Scientist: The target is a redoxin domain-containing protein from a Betaproteobacteria bacterium, and the binder is an 89-residue minibinder. The site is awkward. Trp76, Tyr109, Phe134, Trp138, Leu145 and Leu146 offer greasy and aromatic surface, but charged Glu78, Glu113, Arg115 and Arg139 sit among them, and loops expose backbone polar groups. A binder has to satisfy all three at once. Here are the starting sequences.

Target: MAGLAARAGRCWARLGLIVVLGFAGASHAAAPVTGKLVVPATAAVAPLELRDMAGKLHRLSDYRGKVVLVNFWASWCEPCRDEMPSMNVLKQRMDGIRKDAFVVLAVNYAENEIRIGTFLQQQPLDFPVLLDPFSEVWRAWKPGLLPASFLIGRDGGLRYRVLGELDWAGPEAERAVRGLMQEKP

Starting binder: MLSEREQRKYEELLRKAKGKSREEQLELFTEFFNEVFPDDPEAQERFEAFLELLKDQPDILHQKGQLLEAFKNFFENIQYARERRREEQ

Backbone model:
Amino acid sequence: MAGLAARAGRCWARLGLIVVLGFAGASHAAAPVTGKLVVPATAAVAPLELRDMAGKLHRLSDYRGKVVLVNFWASWCEPCRDEMPSMNVLKQRMDGIRKDAFVVLAVNYAENEIRIGTFLQQQPLDFPVLLDPFSEVWRAWKPGLLPASFLIGRDGGLRYRVLGELDWAGPEAERAVRGLMQEKP
Amino acid sequence: MLSEREQRKYEELLRKAKGKSREEQLELFTEFFNEVFPDDPEAQERFEAFLELLKDQPDILHQKGQLLEAFKNFFENIQYARERRREEQ
Repeated sequence: MAGLAARAGRCWARLGLIVVLGFAGASHAAAPVTGKLVVPATAAVAPLELRDMAGKLHRLSDYRGKVVLVNFWASWCEPCRDEMPSMNVLKQRMDGIRKDAFVVLAVNYAENEIRIGTFLQQQPLDFPVLLDPFSEVWRAWKPGLLPASFLIGRDGGLRYRVLGELDWAGPEAERAVRGLMQEKP
Repeated sequence: MLSEREQRKYEELLRKAKGKSREEQLELFTEFFNEVFPDDPEAQERFEAFLELLKDQPDILHQKGQLLEAFKNFFENIQYARERRREEQ
């Protein structure tokens, strides 16, 4: 009796997965997902408190007064890696306007520091990489996609969400971040 | 740590999955995951969330080997998380 119920539960989970992913797999492999800046229904932001690769603790509240790009990524996620250089470009441009007024926090999805360290030897990043190995921040923020990014205003409120890859060096992203930097604190 | 049996099954999975279609790889991963973690609800929840993430990410999978690499990373992190929980007890 108990063994049959357990096996039936596992069978259901497998069947549900196969059907859903099979239909998605019938679509072309393919076209990259192109993200857009979306104004969210609420400005509420889940907590973020994570250590970076150097062990320094970062709290989102430590960045009040600044515009923050919270980016979710994984080392196996090619579009995540593809967009990251444009974040460096944007950071440098905003520093040219007002140094350290714009911050990028790259929250790693569910990888350990050994895996992340190996990746960073191949692709160094100019902004903090934060560790979320138990997916606590991921579950609280519910991004739903990789990459996913959230622009946080100077008051700590969520201003934009981007699901999918974006050219952060492009005019839309630059205009949005500069606008947020000009808001009153 | 994996048992010797689990390690052999993992290595066999990696060999079987190489060069297979997306659908075949996902079936192999699901069968392996359910066999290794049958009674771990936290791991099951994380695996289901991971598969849901992959469902909505066609461009993550457009290069050969990306799905296999994503699963290898996920599985390694599940092992890491389980070891951290044991150390906290």

Colleague: One caution first: every structure and binding effect we discuss is a computer prediction, and none has been measured at the bench. Each substitution is made on the best design so far, which we call the baseline.

Scientist: The first step is Arg46Ile/Ile60Ala. Residue 46 is in the binder's helix 3, and residue 60 is in the loop after it. What happens?

Colleague: Computed binding goes up by a large margin, so both substitutions carry forward. Binder Arg46 hydrogen-bonds to the backbone of target Pro133 but sits near Arg139, another positive charge. Ile46 rests against Phe134 instead. Ile60 touches Trp76, Cys77 and Pro79; Ala60 makes no steady contact. The binder also resettles, bringing Ala49 against Arg139, Phe50 against Tyr109, and Lys64 into a salt bridge with Glu78. Relief of charge repulsion at 46 probably helps, but the pair can't be separated.

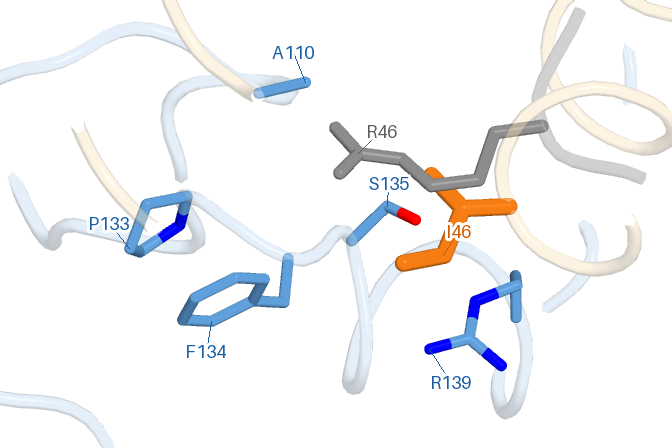
Close-up of Arg46Ile with target residues including Pro133, Phe134 and Arg139; the old side chain is gray, the new one orange and the target's residues blue. The close-ups each come from a single predicted structure, whose polar contacts are dashed; the text follows the consensus of the predictions, so the two can differ.

Scientist: Next is Arg84Glu, in helix 4. How does reversing that charge fare?

Colleague: It is predicted to destabilize the complex severely, and the baseline stays. Arg84 forms a salt bridge with the target's Glu113. Glu84 would bring a negative charge towards another negative charge, and the model no longer places the binder with any confidence. Repulsion is the likely reason.

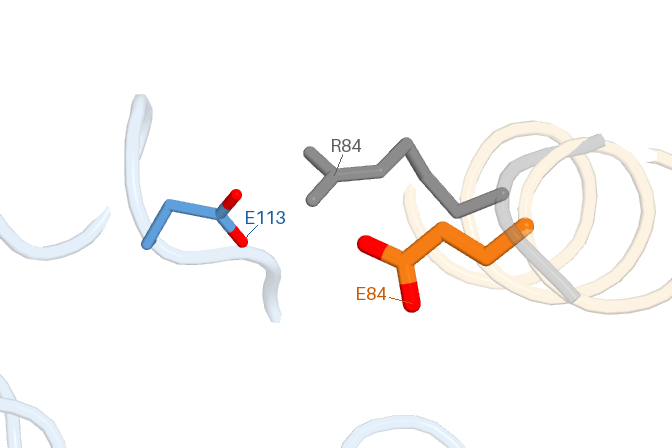
Close-up of Arg84Glu, with the variant laid onto the earlier design's pose and the target's Glu113 drawn.

Scientist: Then Asp59Tyr, in the loop between helices 3 and 4. What does an aromatic ring do there?

Colleague: Predicted affinity falls, so Asp59 stays. Asp59 has no steady contact with the target, while Tyr59 reaches Pro32, Val33 and Pro79. Yet the salt bridge between binder Lys64 and target Glu78 disappears. The new greasy contacts may simply not repay that loss.

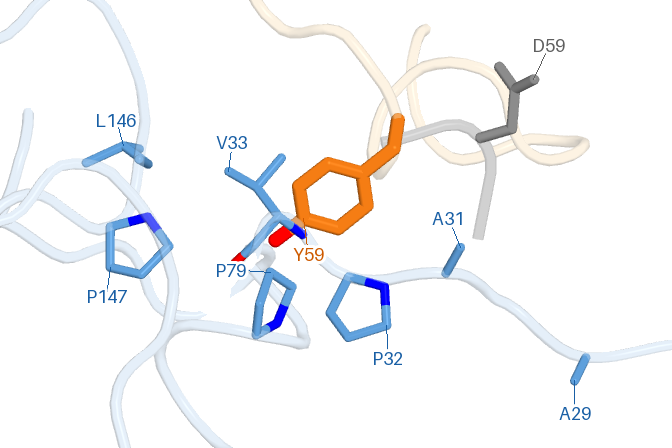
Close-up of Asp59Tyr with target residues including Pro32, Val33 and Pro79.

Scientist: Asp56Asn is at the end of helix 3. It swaps a charged side chain for a neutral one of similar size. Does that matter?

Colleague: Yes, the variant is expected to be a stronger binder, and Asn56 joins the baseline. Asp56 only grazes Gly144 and Leu145. Asn56 lies against Gly144 and hydrogen-bonds to its backbone. A neutral polar side chain seems to suit this exposed backbone better than a negative one.

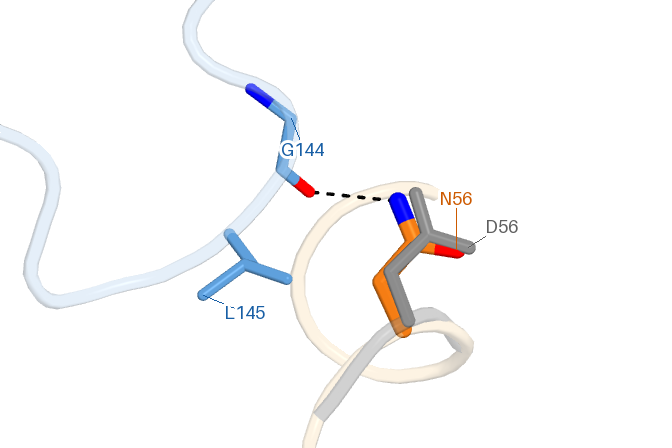
Close-up of Asp56Asn with the target's Gly144 and Leu145.

Scientist: What about Glu69Ala, in helix 4?

Colleague: Computed binding holds about level, and the baseline keeps Glu69. In this baseline, Glu69 leans on the target's Trp76, and Ala69 reaches nothing steadily. The binder shifts a little on the surface, too. The lost contact apparently contributes little in this setting.

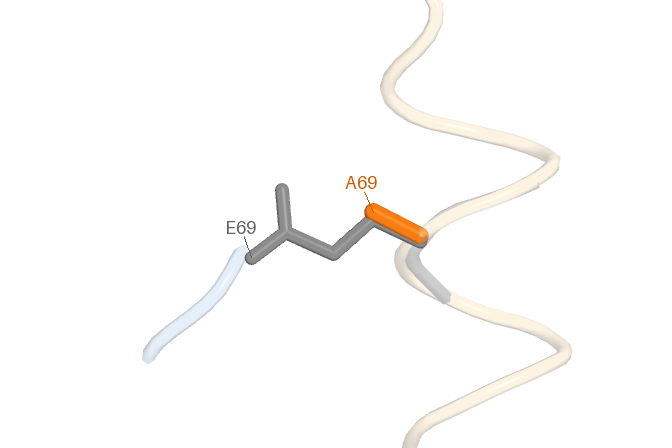
Close-up of Glu69Ala, with the old binder laid onto the new pose; no target residue is close enough to be drawn.

Scientist: Now Phe74Thr, also in helix 4. How does the smaller, more polar residue do?

Colleague: Predicted affinity falls steeply, and Phe74 is kept. That isn't explained by direct contact, since Phe74 only skims Tyr109 and Thr74 has no steady partner. The damage appears elsewhere: the binder moves, Phe50 leaves Tyr109, and Asn77 loses its contacts with Ala110 and Glu111. Perhaps the large ring supports the binder's own shape, but the contacts don't show that.

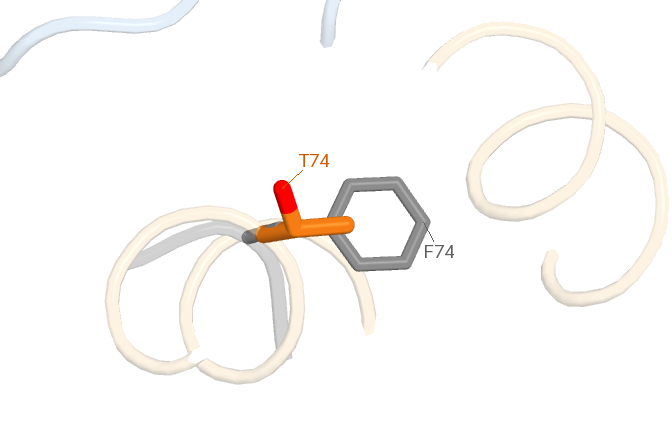
Close-up of Phe74Thr, with the old binder laid onto the new pose; no target residue is close enough to be drawn.

Scientist: Back to helix 3 with Ile46Trp. What does a much bigger hydrophobic side chain do?

Colleague: It is expected to be a far weaker binder, so Ile46 stays. Both Ile46 and Trp46 lie against Phe134, but the complex rearranges around the larger one. Gln66 gains a hydrogen bond to the backbone of Glu78 and Arg85 a salt bridge with Glu136, and neither rescues the prediction. Trp's bulk is the likely problem.

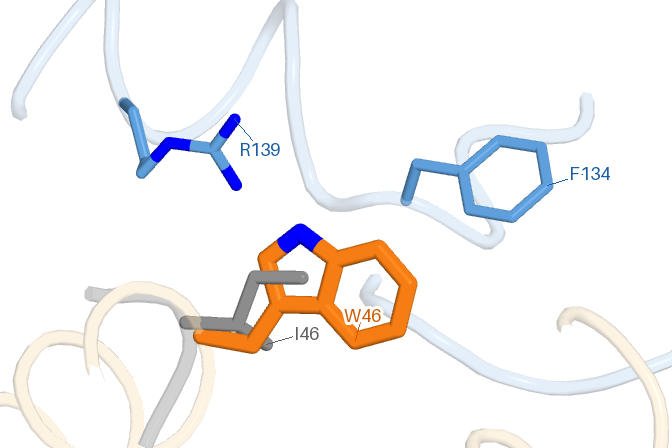
Close-up of Ile46Trp, with the old binder laid onto the new pose and the target's Phe134 and Arg139 drawn.

Scientist: The next step is Ile46Gln/Ala70Tyr, which pairs helix 3 with helix 4. How does it come out?

Colleague: Computed binding goes down sharply, and neither substitution is kept. Gln46 still touches Phe134 and adds a hydrogen bond to its backbone. Tyr70, like Ala70, meets Trp76. But the binder shifts, Leu53 comes away from Trp76, and Tyr80 from Ile114. A larger residue at 70 may crowd the site, though the pair leaves the blame undivided.

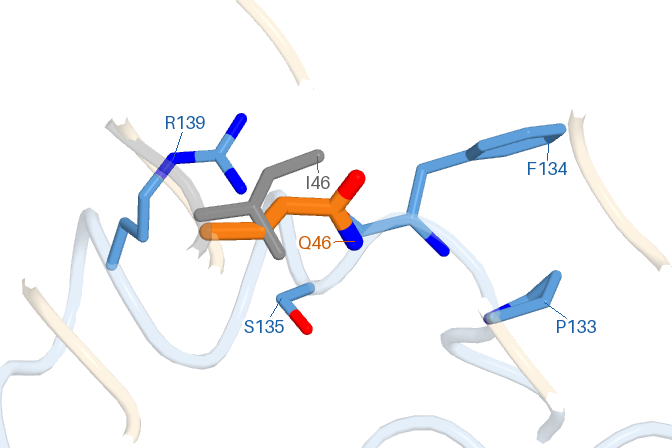
Close-up of Ile46Gln, with the old binder laid onto the new pose and target residues including Phe134 and Arg139.

Scientist: Leu53Thr is in the middle of the helix 3 face. What is the effect?

Colleague: The substitution is predicted to destabilize the complex strongly, and Leu53 remains. Leu53 touches Trp76, Tyr109, Trp138, Leu145 and Leu146. Thr53 keeps only Trp76 and Leu146, plus a hydrogen bond to Leu146's backbone. Ile46 and Ala49 also lose their packing, on Phe134 and Arg139. A small, partly polar side chain probably can't fill this greasy pocket.

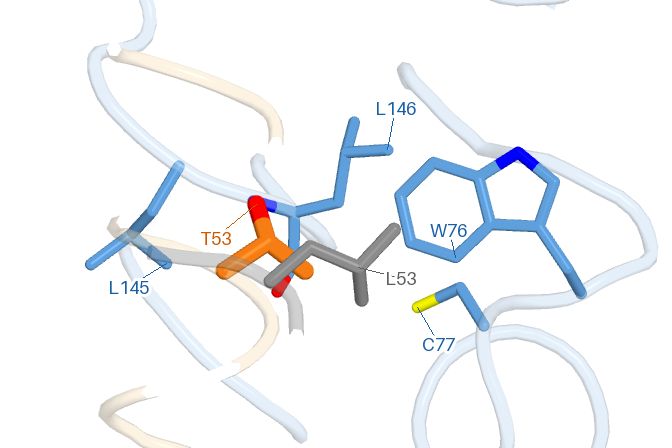
Close-up of Leu53Thr, with the old binder laid onto the new pose and the target's Trp76, Cys77, Leu145 and Leu146 drawn.

Scientist: Glu45Gly is also in helix 3. What follows from removing that side chain?

Colleague: Predicted affinity falls, though not as drastically, and Glu45 stays. It forms a salt bridge with the target's Arg139, whereas Gly45 hardly meets that residue. Losing the opposite charge is the simplest explanation; glycine also tends to loosen a helix.

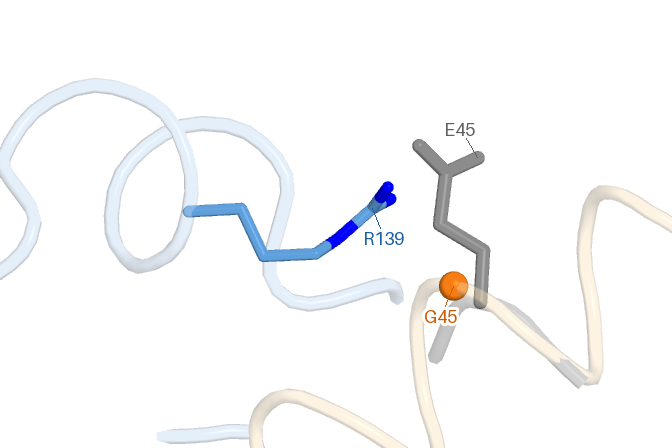
Close-up of Glu45Gly with the target's Arg139.

Scientist: And Leu54Ile, next to Leu53?

Colleague: There is essentially no change in computed binding, and the baseline keeps Leu54. Neither side chain has a steady target contact. Pro58 gains contact with Val33, and Leu61 with Trp76, without a visible benefit. The two residues are close in size and greasiness, which fits a neutral result.

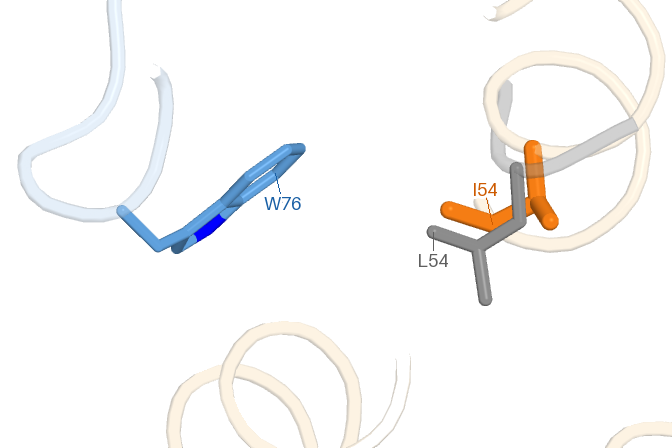
Close-up of Leu54Ile with the target's Trp76.

Scientist: Leu53Pro returns to the middle of helix 3. What does proline do there?

Colleague: The variant is expected to be a much weaker binder and is dropped. Pro53 still touches Tyr109, Trp138, Leu145 and Leu146, losing only Trp76. New hydrogen bonds even appear: the backbones of Ala49 and Phe50 to Tyr109, and Glu52 to Trp138. However, Phe50 no longer packs on Tyr109, and Asn56 leaves Gly144. Proline commonly disrupts helices, which may outweigh the contacts it keeps.

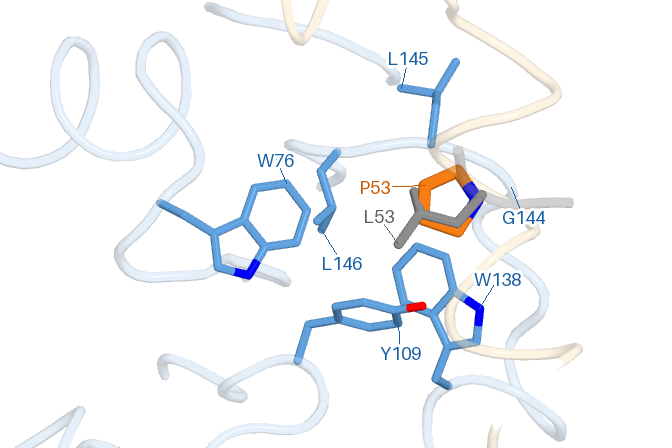
Close-up of Leu53Pro with target residues including Trp76, Tyr109, Trp138, Leu145 and Leu146.

Scientist: Ala70Trp/Arg85Met puts two substitutions in helix 4. What is the result?

Colleague: Computed binding goes down by a wide margin, and both are rejected. Trp70 covers Trp76 and Tyr109, more than Ala70 does, while Met85 loses Arg85's contact with Phe134. The binder shifts, Phe50 gives up Tyr109, and Asn73 its hydrogen bond to Arg115. Bulk at 70 may force that movement, but the two changes can't be told apart.

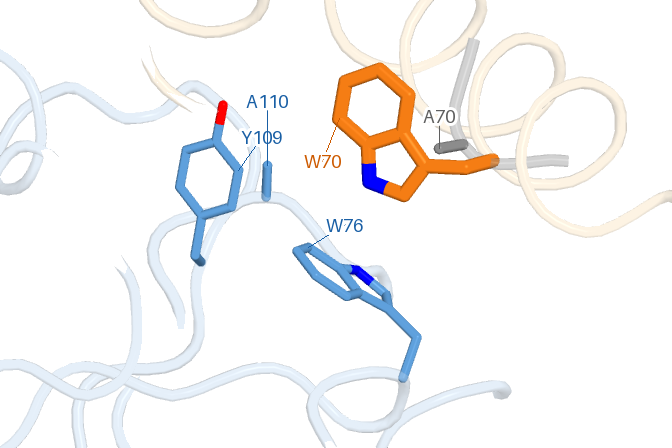
Close-up of Ala70Trp, with the old binder laid onto the new pose and the target's Trp76, Tyr109 and Ala110 drawn.

Scientist: Next, Leu53Trp/Gln66Thr, one substitution in helix 3 and one in helix 4?

Colleague: The pair is predicted to destabilize the complex badly, and the baseline is unchanged. The model finds no trustworthy placement for the variant, so there are no new contacts to interpret. Before the change, Leu53 fills the greasy pocket and Gln66 only brushes Trp76, Cys77 and Glu78. Trp53 may be too large, but the pairing prevents a firm assignment.

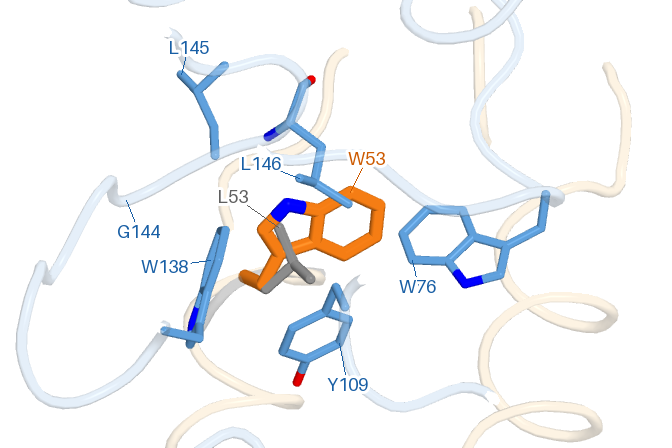
Close-up of Leu53Trp, with the variant laid onto the earlier design's pose and target residues including Trp76, Tyr109 and Trp138.

Scientist: How about Asn56Ile/Arg85Val, again spanning helices 3 and 4?

Colleague: Predicted affinity drops heavily, so Asn56 and Arg85 stay. Ile56 touches Gly144 and Leu145 but cannot replace Asn56's side-chain hydrogen bond to Gly144's backbone. Val85 loses Phe134, and Asn77 loses a hydrogen bond to the backbone of Asn112. Lost polarity at 56 is a plausible contributor, not an isolated cause.

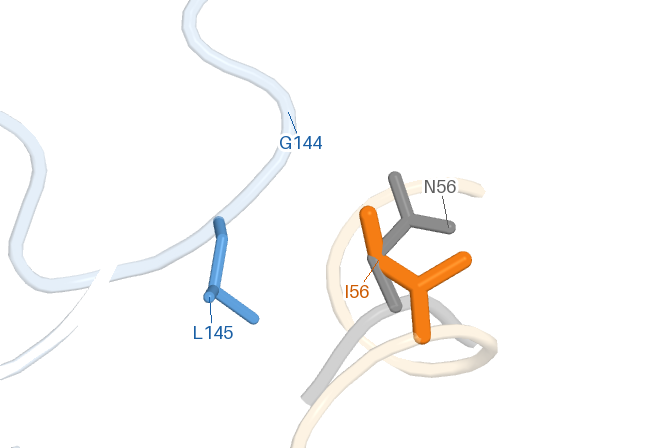
Close-up of Asn56Ile, with the old binder laid onto the new pose and the target's Gly144 and Leu145 drawn.

Scientist: Asn73Ala, in helix 4, trims a polar side chain. What happens?

Colleague: The substitution is predicted to stabilize the complex, and Ala73 enters the baseline. Asn73 touches Trp76 and Arg115 and hydrogen-bonds to Arg115. Ala73 lies against Glu111 and Arg115, while Glu69 now forms a salt bridge with Arg115. There are costs: Asn56 loses packing on Gly144, and Asn77 its hydrogen bonds to the backbones of Ala110 and Asn112. Perhaps the smaller residue leaves Arg115 free to pair with Glu69's opposite charge.

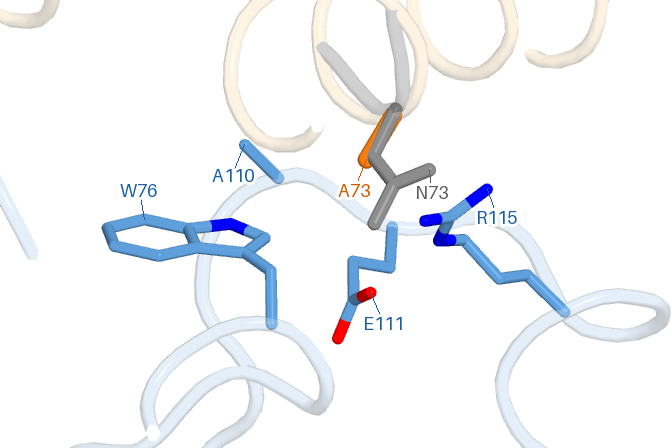
Close-up of Asn73Ala, with the old binder laid onto the new pose and the target's Trp76, Ala110, Glu111 and Arg115 drawn.

Scientist: Then Ile46Lys. How does a positive charge do at that position?

Colleague: It is expected to be a far weaker binder, and Ile46 holds its place. Lys46 makes only slight contact with Phe134 and Arg139. The salt bridge from Glu45 to Arg139 is lost, as is Ala49's packing there. Placing a positive charge near Arg139 is probably unfavorable.

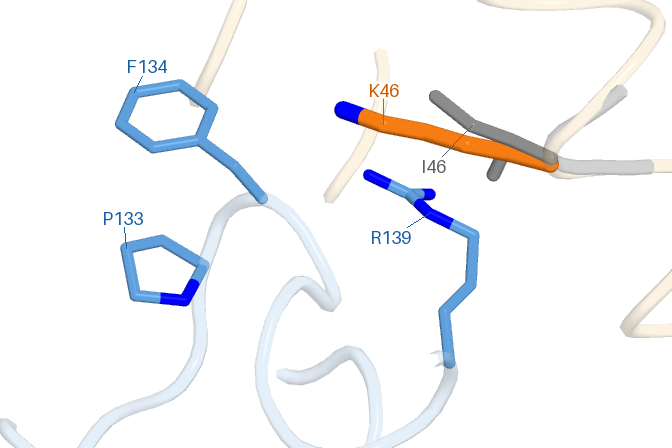
Close-up of Ile46Lys, with the old binder laid onto the new pose and the target's Pro133, Phe134 and Arg139 drawn.

Scientist: And Phe50Leu/Gln57Met, in helix 3 and the loop after it?

Colleague: Computed binding goes down, and neither is adopted. Leu50 still meets Tyr109, but Met57 turns to Trp76, giving up Gln57's packing on Leu146 and hydrogen bond to its backbone. Glu69's salt bridge with Arg115 also goes. Lost polarity at 57 may matter, though Phe50Leu could contribute.

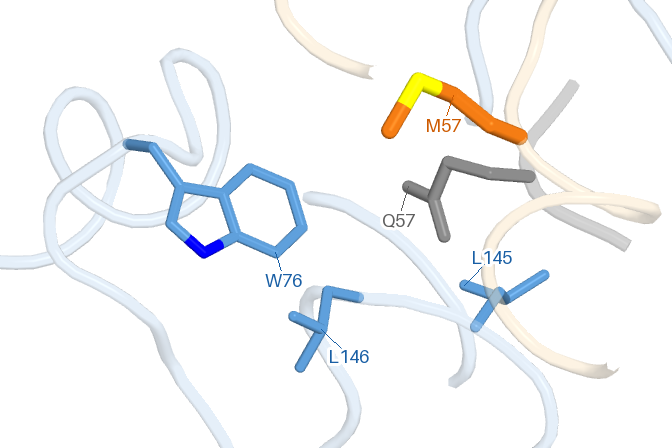
Close-up of Gln57Met with the target's Trp76, Leu145 and Leu146.

Scientist: So which design stands at the end?

Colleague: The best is the baseline with Arg46Ile, Ile60Ala, Asp56Asn and Asn73Ala. It is predicted to bind far more strongly than the starting design.

Best design: MLSEREQRKYEELLRKAKGKSREEQLELFTEFFNEVFPDDPEAQEIFEAFLELLKNQPDALHQKGQLLEAFKAFFENIQYARERRREEQ

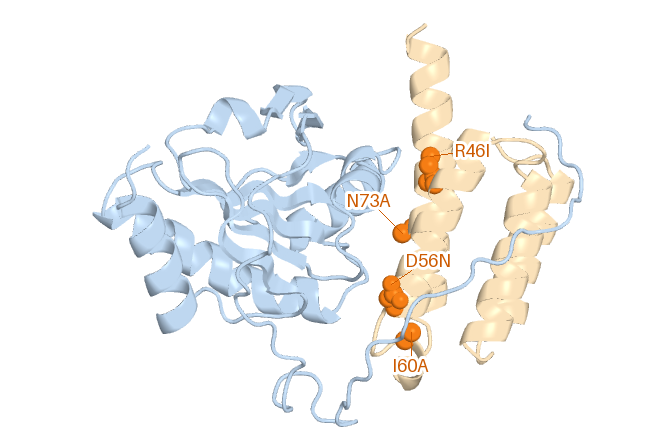
The whole final complex, with the target pale blue, the binder pale orange, and the side chains that differ from the start shown as orange spheres.

Scientist: What does this target want from a binder, then?

Colleague: The predictions favor a greasy center with matched charges around it. At 53, they favor Leu against Trp76, Tyr109, Trp138, Leu145 and Leu146; Thr and Pro each fail alone, and Trp fails in a pair. At 46, they favor mid-sized, uncharged Ile beside Phe134. Trp and Lys do much worse there, as does Gln alongside Ala70Tyr.

Around that center, Glu45 suits Arg139 and Arg84 suits Glu113. Glu69 can pair with Arg115 once residue 73 is Ala, but its removal is tested only before that, with little effect. Asn56 serves the backbone of Gly144 better than Asp, and Gln57 probably does a similar job at Leu146.

Phe74 deserves keeping despite its meager target contact. Ala70 looks like a place to stay small, although both larger residues are tested only in pairs. What to avoid is like charge facing like charge, proline within helix 3, and extra bulk added just to gain contact: several variants touch more of the target and are still predicted to bind less well.